# Mutating a minibinder against a Rhizobiaceae lysozyme inhibitor

The starting design is a helical minibinder of 79 residues, and its target is the membrane-bound lysozyme inhibitor of c-type lysozyme from Rhizobiaceae. All structures and binding effects here are computed, not measured.

Target sequence: MSRTKNGMPALAGAVFLMSLTPAFAEDKTGVIYRCDDGKGVTASFLTASNEVLLTTDGQSFRLPQGLSGSGARYTDGSVLFWIKGNDAQLEAPGRSTSCHVQ

Starting design: SMEELVDEIIRRVAKFRADPGLKKFADKILRKLRRLKRRGDDSPEVRQHLREIISFLKNGKNPEAVLEQVNQKVDYLLQ

Helix 4 of the binder supplies most of the interface. Its Glu64 and Glu68 lie against target Phe45, and Glu68 hydrogen-bonds to target Tyr74. Binder Gln69, Gln72 and Lys73 hydrogen-bond to the target backbone at Gly85, Arg73 and Gly69, respectively, while binder Tyr76 covers the target loop from Leu67 to Gly69.

Elsewhere, binder Asn59 and Lys61 make backbone hydrogen bonds to target Asn86, binder Asn62 touches target Val31, and binder Phe25 rests on target Thr47. Each mutant is built on the parent sequence, meaning the best design so far, and compared with it.

## 1. N62L, Q72E, Q79V

Together, N62L, Q72E and Q79V are predicted to destabilize the complex greatly. In the parent sequence these positions touch target Val31, Ala72 and Leu67, and Gln72 bonds to the target Arg73 backbone. Glutamate lacks the amide's hydrogen-bond donor, which may matter, but the mutant has no reliable placement to inspect.

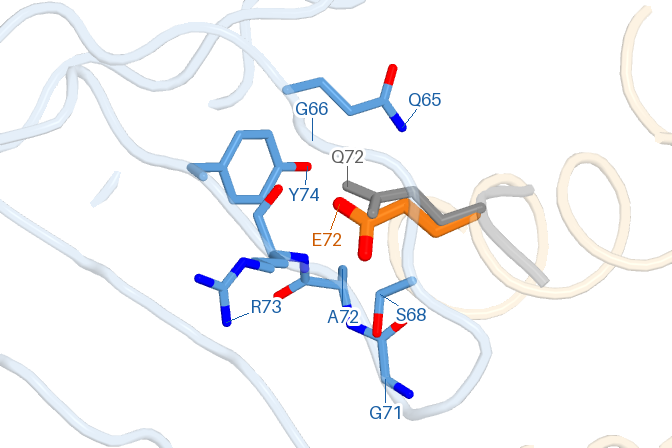
Q72E laid onto the parent's pose near target Gln65, Ala72 and Arg73, with the old side chain gray, the new one orange and target residues blue. In every panel, a dashed line is a polar contact in that particular model; some don't hold up in repeat predictions, and the text doesn't count them.

## 2. E68I, Q69W, K73N

What E68I, Q69W and K73N produce is much weaker predicted binding. All three original residues make hydrogen bonds, to target Tyr74 and the backbone of Gly85 and Gly69. Tryptophan may be too bulky beside target Ile83 and Lys84, although the new contacts are unresolved.

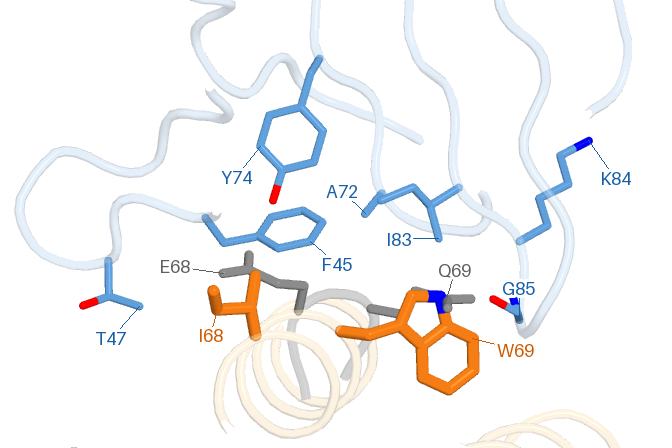
Q69W and E68I with target Phe45, Tyr74, Ile83 and Gly85.

## 3. F25Q, E64W, Y76L

Modeled here are F25Q, E64W and Y76L, which appear to impair binding severely. The binder gives up aromatic rings at target Thr47 and the Leu67 loop, and adds a large one where Glu64 meets target Val31 and Phe45. No dependable pose emerges to separate these effects.

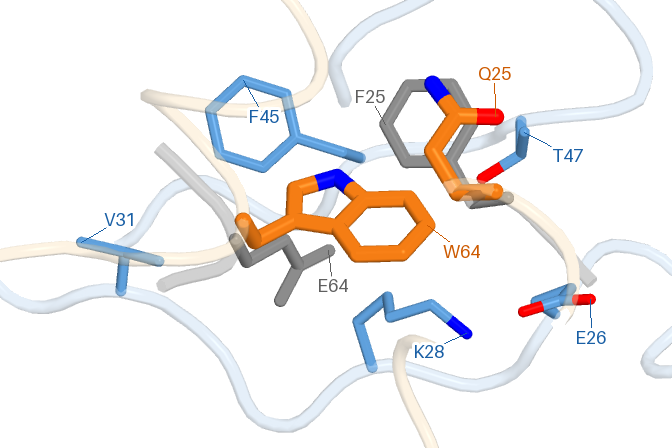
E64W and F25Q with target Val31, Phe45 and Thr47.

## 4. F25Y, E68H, Y76K

The computed outcome of F25Y, E68H and Y76K is a far less stable complex. Flexible lysine may cover the target's Leu67 loop less well than a flat ring, and histidine may not reproduce the bond to target Tyr74. Both ideas are tentative because the mutant's position is uncertain.

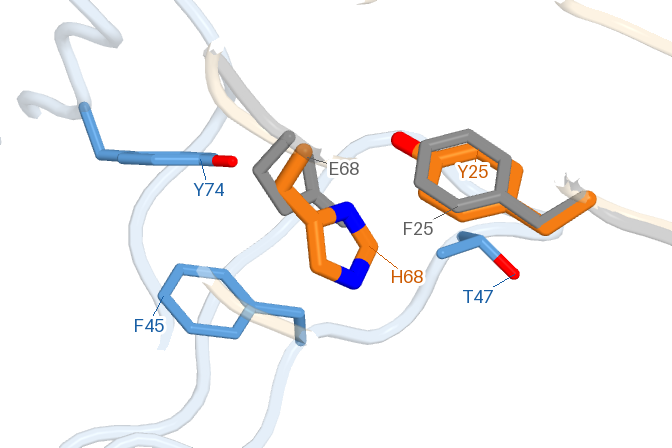
E68H and F25Y laid onto the parent's pose near target Phe45, Thr47 and Tyr74.

## 5. E68M, Q69T, Q72D

E68M, Q69T and Q72D produce much weaker modeled binding. Threonine and aspartate are shorter than the glutamines that reach the target backbone at Gly85 and Arg73, so those bonds may be lost. Without a trustworthy pose, methionine's fit against target Phe45 is unknown.

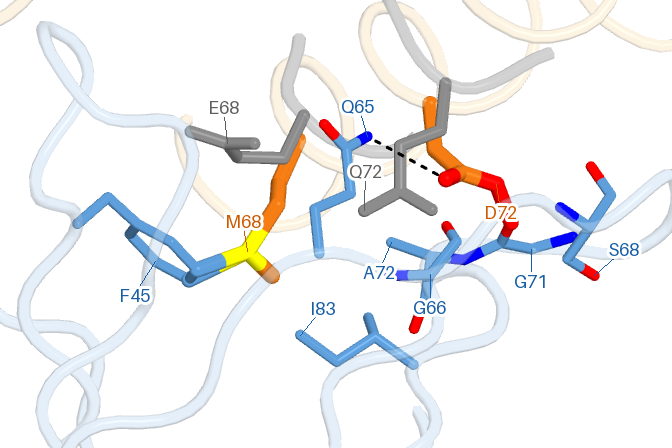
Q72D and E68M with target Phe45, Gln65 and Ala72.

## 6. F25Y, K28R, E68V

When F25Y, K28R and E68V are modeled, they appear to enhance binding. Binder Val68 keeps the contact with target Phe45 but gives up the Tyr74 hydrogen bond. Binder Tyr25 stays on target Thr47, which Arg28 only grazes, and binder Gln79 loosens from target Leu67.

A compact nonpolar residue plausibly suits the Phe45 ring better than a carboxylate, though no mutation is isolated. All three enter the parent sequence.

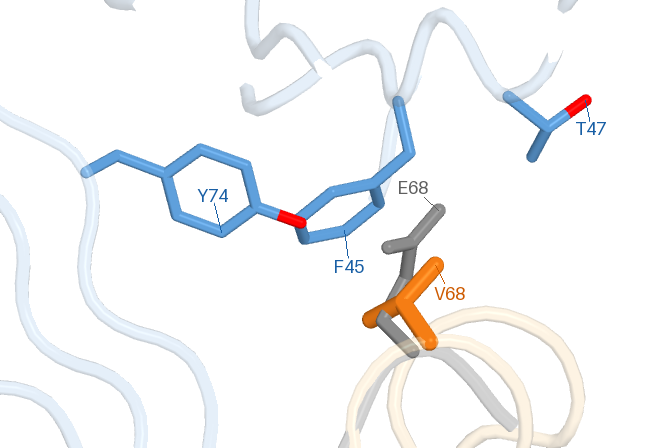
E68V with target Phe45, Thr47 and Tyr74.

## 7. E52M, K61A, Y76A

E52M, K61A and Y76A are predicted to destabilize the complex sharply. Binder Glu52 only brushes the target, whereas Lys61 lies against target Asn86 and Val101, and Tyr76 against target Gly69. Trimming both to alanine probably removes useful surface, but the mutant cannot be placed reliably.

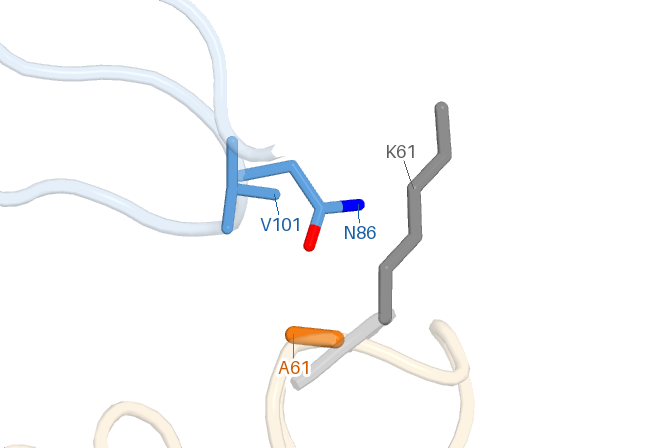
K61A laid onto the parent's pose near target Asn86 and Val101.

## 8. R28G, N62D, E64K

What R28G, N62D and E64K produce is far weaker computed binding. Binder Lys64 gains a salt bridge to target Asp27 and leans on Phe45, while binder Asp62 retains target Val31, so the contacts do not explain the loss. Gly28 drops a marginal contact and may loosen helix 2.

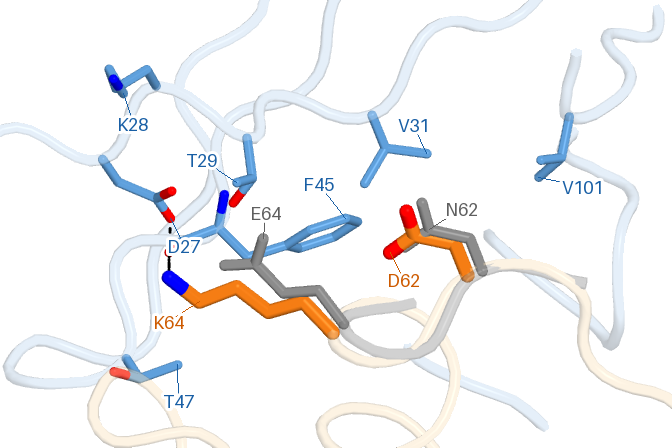
E64K and N62D with target Asp27, Val31 and Phe45.

## 9. N59R, Q69F, Q72S

Modeled next are N59R, Q69F and Q72S, which appear to impair binding. Binder Arg59 preserves the backbone bond to target Asn86. Binder Phe69 keeps target Gly71 but loses Ile83, Lys84 and the Gly85 bond, while Ser72 trades bonds to target Gln65, Gly66 and Arg73 for one to Gly71. These losses seem to outweigh added packing at target Tyr74 and Leu67.

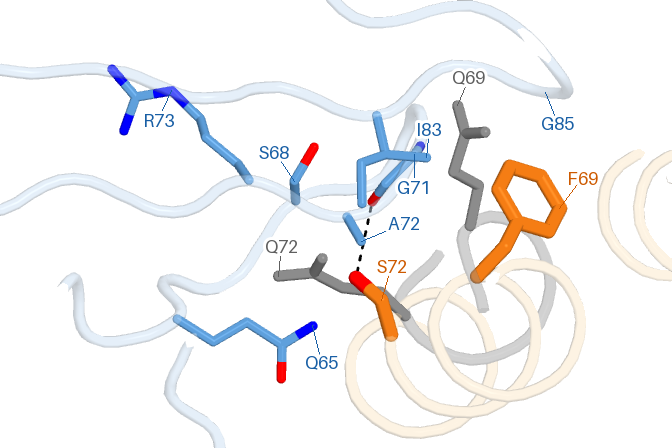
Q72S and Q69F with target Gln65, Gly71, Arg73 and Gly85.

## 10. R28L, E64D, A65G

The predicted outcome of R28L, E64D and A65G is a much less stable complex. Contacts change little: binder Leu28 leaves the target, and Asp64 and Gly65 only skim target Phe45, as their predecessors do. Aspartate and glycine both form helices poorly, so the cost may lie within helix 4.

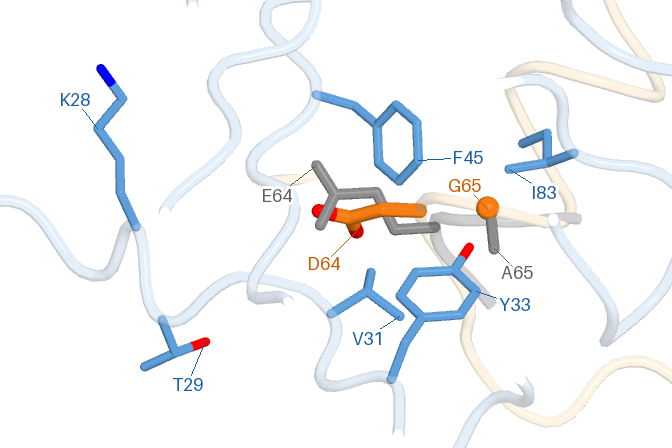
E64D and A65G with target Val31, Tyr33, Phe45 and Ile83.

## 11. Y25H, F56E, N62W

Y25H, F56E and N62W produce weaker predicted binding. Binder Trp62 adds target Val101 and a bond to the Gln102 backbone. Binder His25 stays on target Thr47, to which Arg28 now bonds. Binder Glu56 loses target Gly71 and puts a charge against Gly85, which might offset those gains.

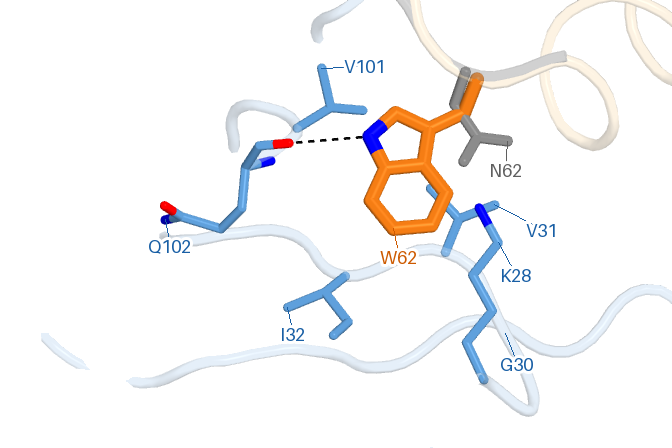
N62W with target Val31, Val101 and Gln102.

## 12. N62D, Q72N, K73E

As modeled, N62D, Q72N and K73E appear to impair binding greatly. The shorter Asn72 bonds to target Ser68 and Gly71 instead of Gln65, Gly66 and Arg73, and Glu73 shifts its backbone partner from target Gly69 to Gly71. Binder Asp62 stays on target Val31, but packing at target Val101 and Ile83 is lost. The new bonds seem not to compensate.

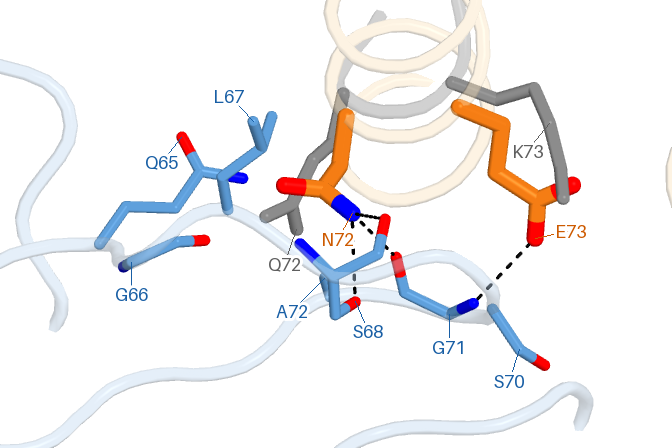
Q72N and K73E with target Gln65, Ser68, Ser70 and Gly71.

## 13. N62E, Q69R, Q79N

N62E, Q69R and Q79N are computed to destabilize the complex severely. Glutamate brings charge to a position facing nonpolar target Val31, and arginine may crowd the site beside target Lys84. The pose is too uncertain to check either idea.

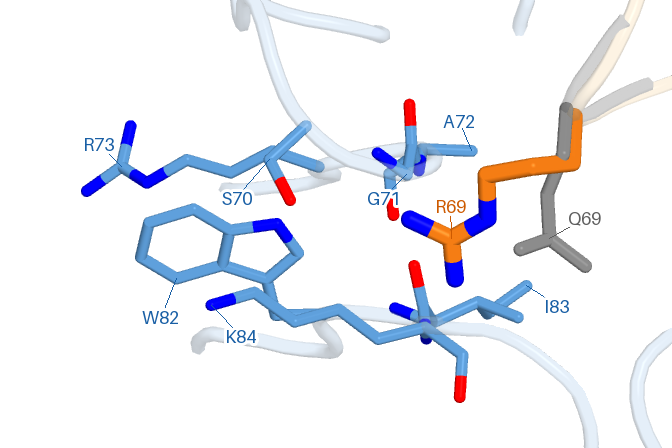
Q69R laid onto the parent's pose near target Gly71, Ile83 and Lys84.

## 14. I10L, F56P, K73E

What I10L, F56P and K73E produce is tighter predicted binding. Binder Glu73 exchanges lysine's bond to target Gly69 for one to the Gly71 backbone, and nestles against Ser70 and Gly71. Binder Pro56 gives up target Gly71 and Gly85, Gln69 loses target Ile83, and position 10 stays off the interface.

A carboxylate suits exposed backbone NH groups, but K73E also occurs in mutant 12, so any benefit depends on the accompanying mutations. All three join the parent sequence.

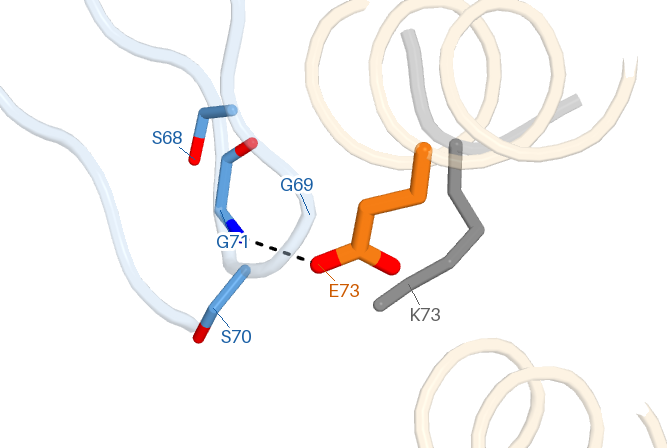
K73E with target Ser68, Gly69, Ser70 and Gly71.

## 15. G21D, N62V, Q72H

Modeled in this case are G21D, N62V and Q72H, which appear to impair binding strongly. Binder His72 keeps target Gln65 but loses Ala72 and the Arg73 backbone bond, and Val62 comes away from target Val31. Either could be responsible, whereas position 21 has no lasting contact before or after.

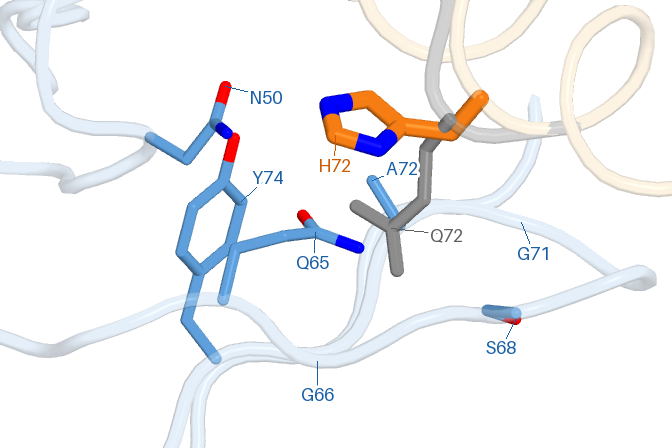
Q72H with target Gln65, Gly71 and Ala72.

## 16. E64V, E73D, Y76L

The expected outcome of E64V, E73D and Y76L is a less stable complex. Binder Val64 still meets target Phe45, but Asp73 no longer reaches target Ser70 and Gly71, and Leu76 retains only target Gly69. Binder Gln72 also swaps its bond from target Arg73 to Gln65. A poorer hold on this loop is the likely cause.

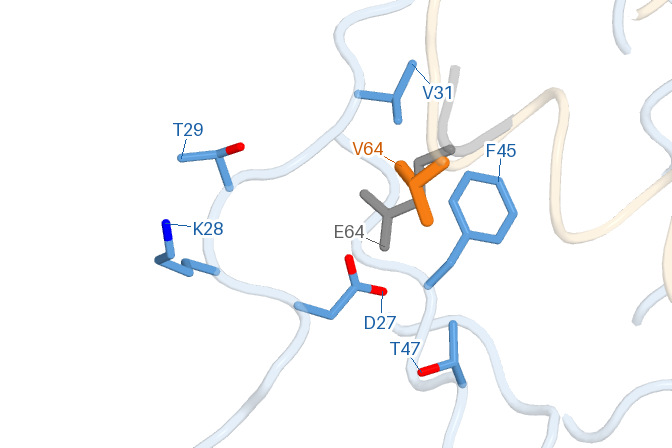
E64V with target Val31, Phe45 and Thr47.

## 17. N62W, E64Y, A65F

N62W, E64Y and A65F produce far weaker modeled binding. Binder Phe65 spreads over target Val31, Phe45 and Val101, Tyr64 moves to target Lys28, Thr29 and Val31, and Trp62 disengages. Despite a new salt bridge from binder Asp19 to target Lys28, both backbone bonds to target Asn86 disappear, suggesting that the added bulk displaces the binder.

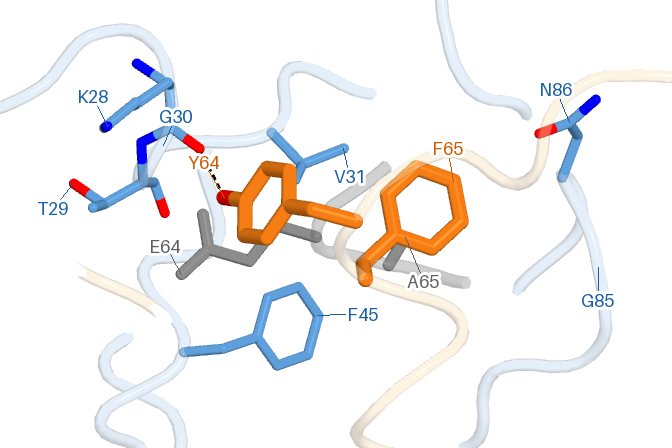
E64Y and A65F with target Lys28, Val31, Phe45 and Asn86.

## 18. G21E, R47E, E64M

In the model, G21E, R47E and E64M appear to enhance binding. Binder Met64 keeps target Phe45 and adds Thr47, although Gln69 loses target Lys84. A flexible nonpolar chain plausibly fits this patch better than glutamate. Binder positions 21 and 47 remain out of steady contact but could contribute through helix stability or charge. All three pass into the parent sequence.

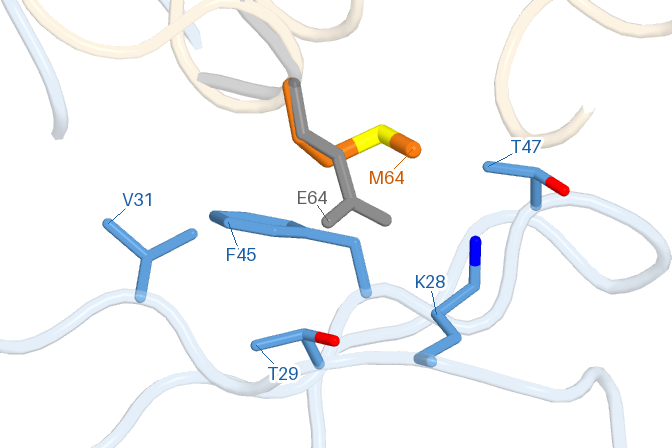
E64M with target Val31, Phe45 and Thr47.

## 19. N62Y, Q69A, D75L

N62Y, Q69A and D75L are predicted to destabilize the complex. Binder Ala69 loses the bond to target Gly85, Gln72 lets go of target Ala72 and Arg73, and Leu75 drops a faint contact with target Gln65. Binder Tyr62 gains target Val101 and a Gln102 backbone bond, apparently too little in return.

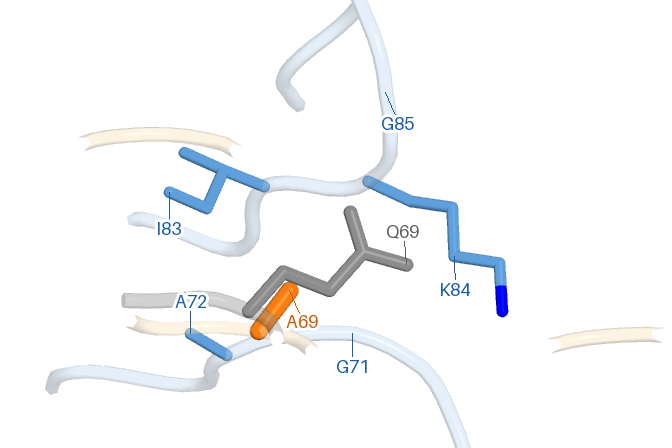
Q69A with target Gly71, Ala72 and Gly85.

## The final design and what the target favors

Mutant 18 is the best design, with a confidently modeled interface and far better predicted binding than the start. It carries I10L, G21E, F25Y, K28R, R47E, F56P, E64M, E68V and K73E.

Final sequence: SMEELVDEILRRVAKFRADPELKKYADRILRKLRRLKRRGDDSPEVEQHLREIISPLKNGKNPMAVLVQVNQEVDYLLQ

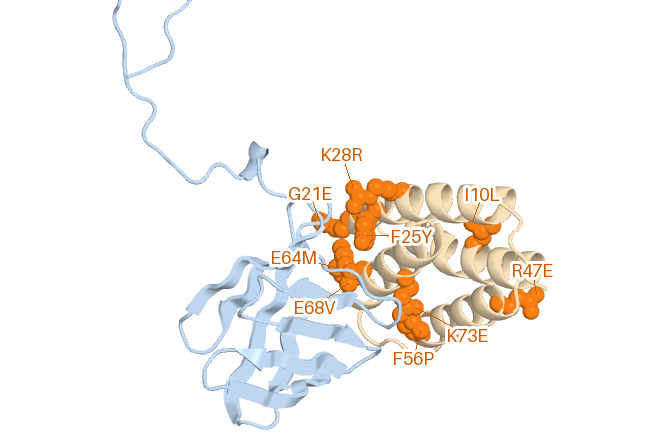
The final complex, with the target pale blue, the binder pale orange and side chains that differ from the start as orange spheres.

Because mutations always come in threes, preferences at single positions are inferences. Against target Phe45, the predictions favor binder Met64 and Val68. Being nonpolar is no guarantee, since Val64, Trp64, Ile68 and Met68 all occur in poorer mutants. Nearby, binder Tyr25 rests on target Thr47 and Arg28 bonds to its backbone.

Along the target's exposed backbone, the predictions favor long polar side chains: binder Gln69 for target Gly85, Gln72 for target Arg73, and Glu73 for target Gly71. They also favor the ring of binder Tyr76 over target Ser68 and Gly69, a small neutral Asn62 by target Val31, and intact backbone bonds from binder Asn59 and Lys61 to target Asn86.

Every mutant that replaces binder Asn62, Gln69, Gln72 or Tyr76 fares worse. The predictions argue against shortening the hydrogen-bonding side chains at 69, 72 and 73, putting glycine into contacting helices, or crowding positions 62 to 65 with aromatic rings, even when new contacts form.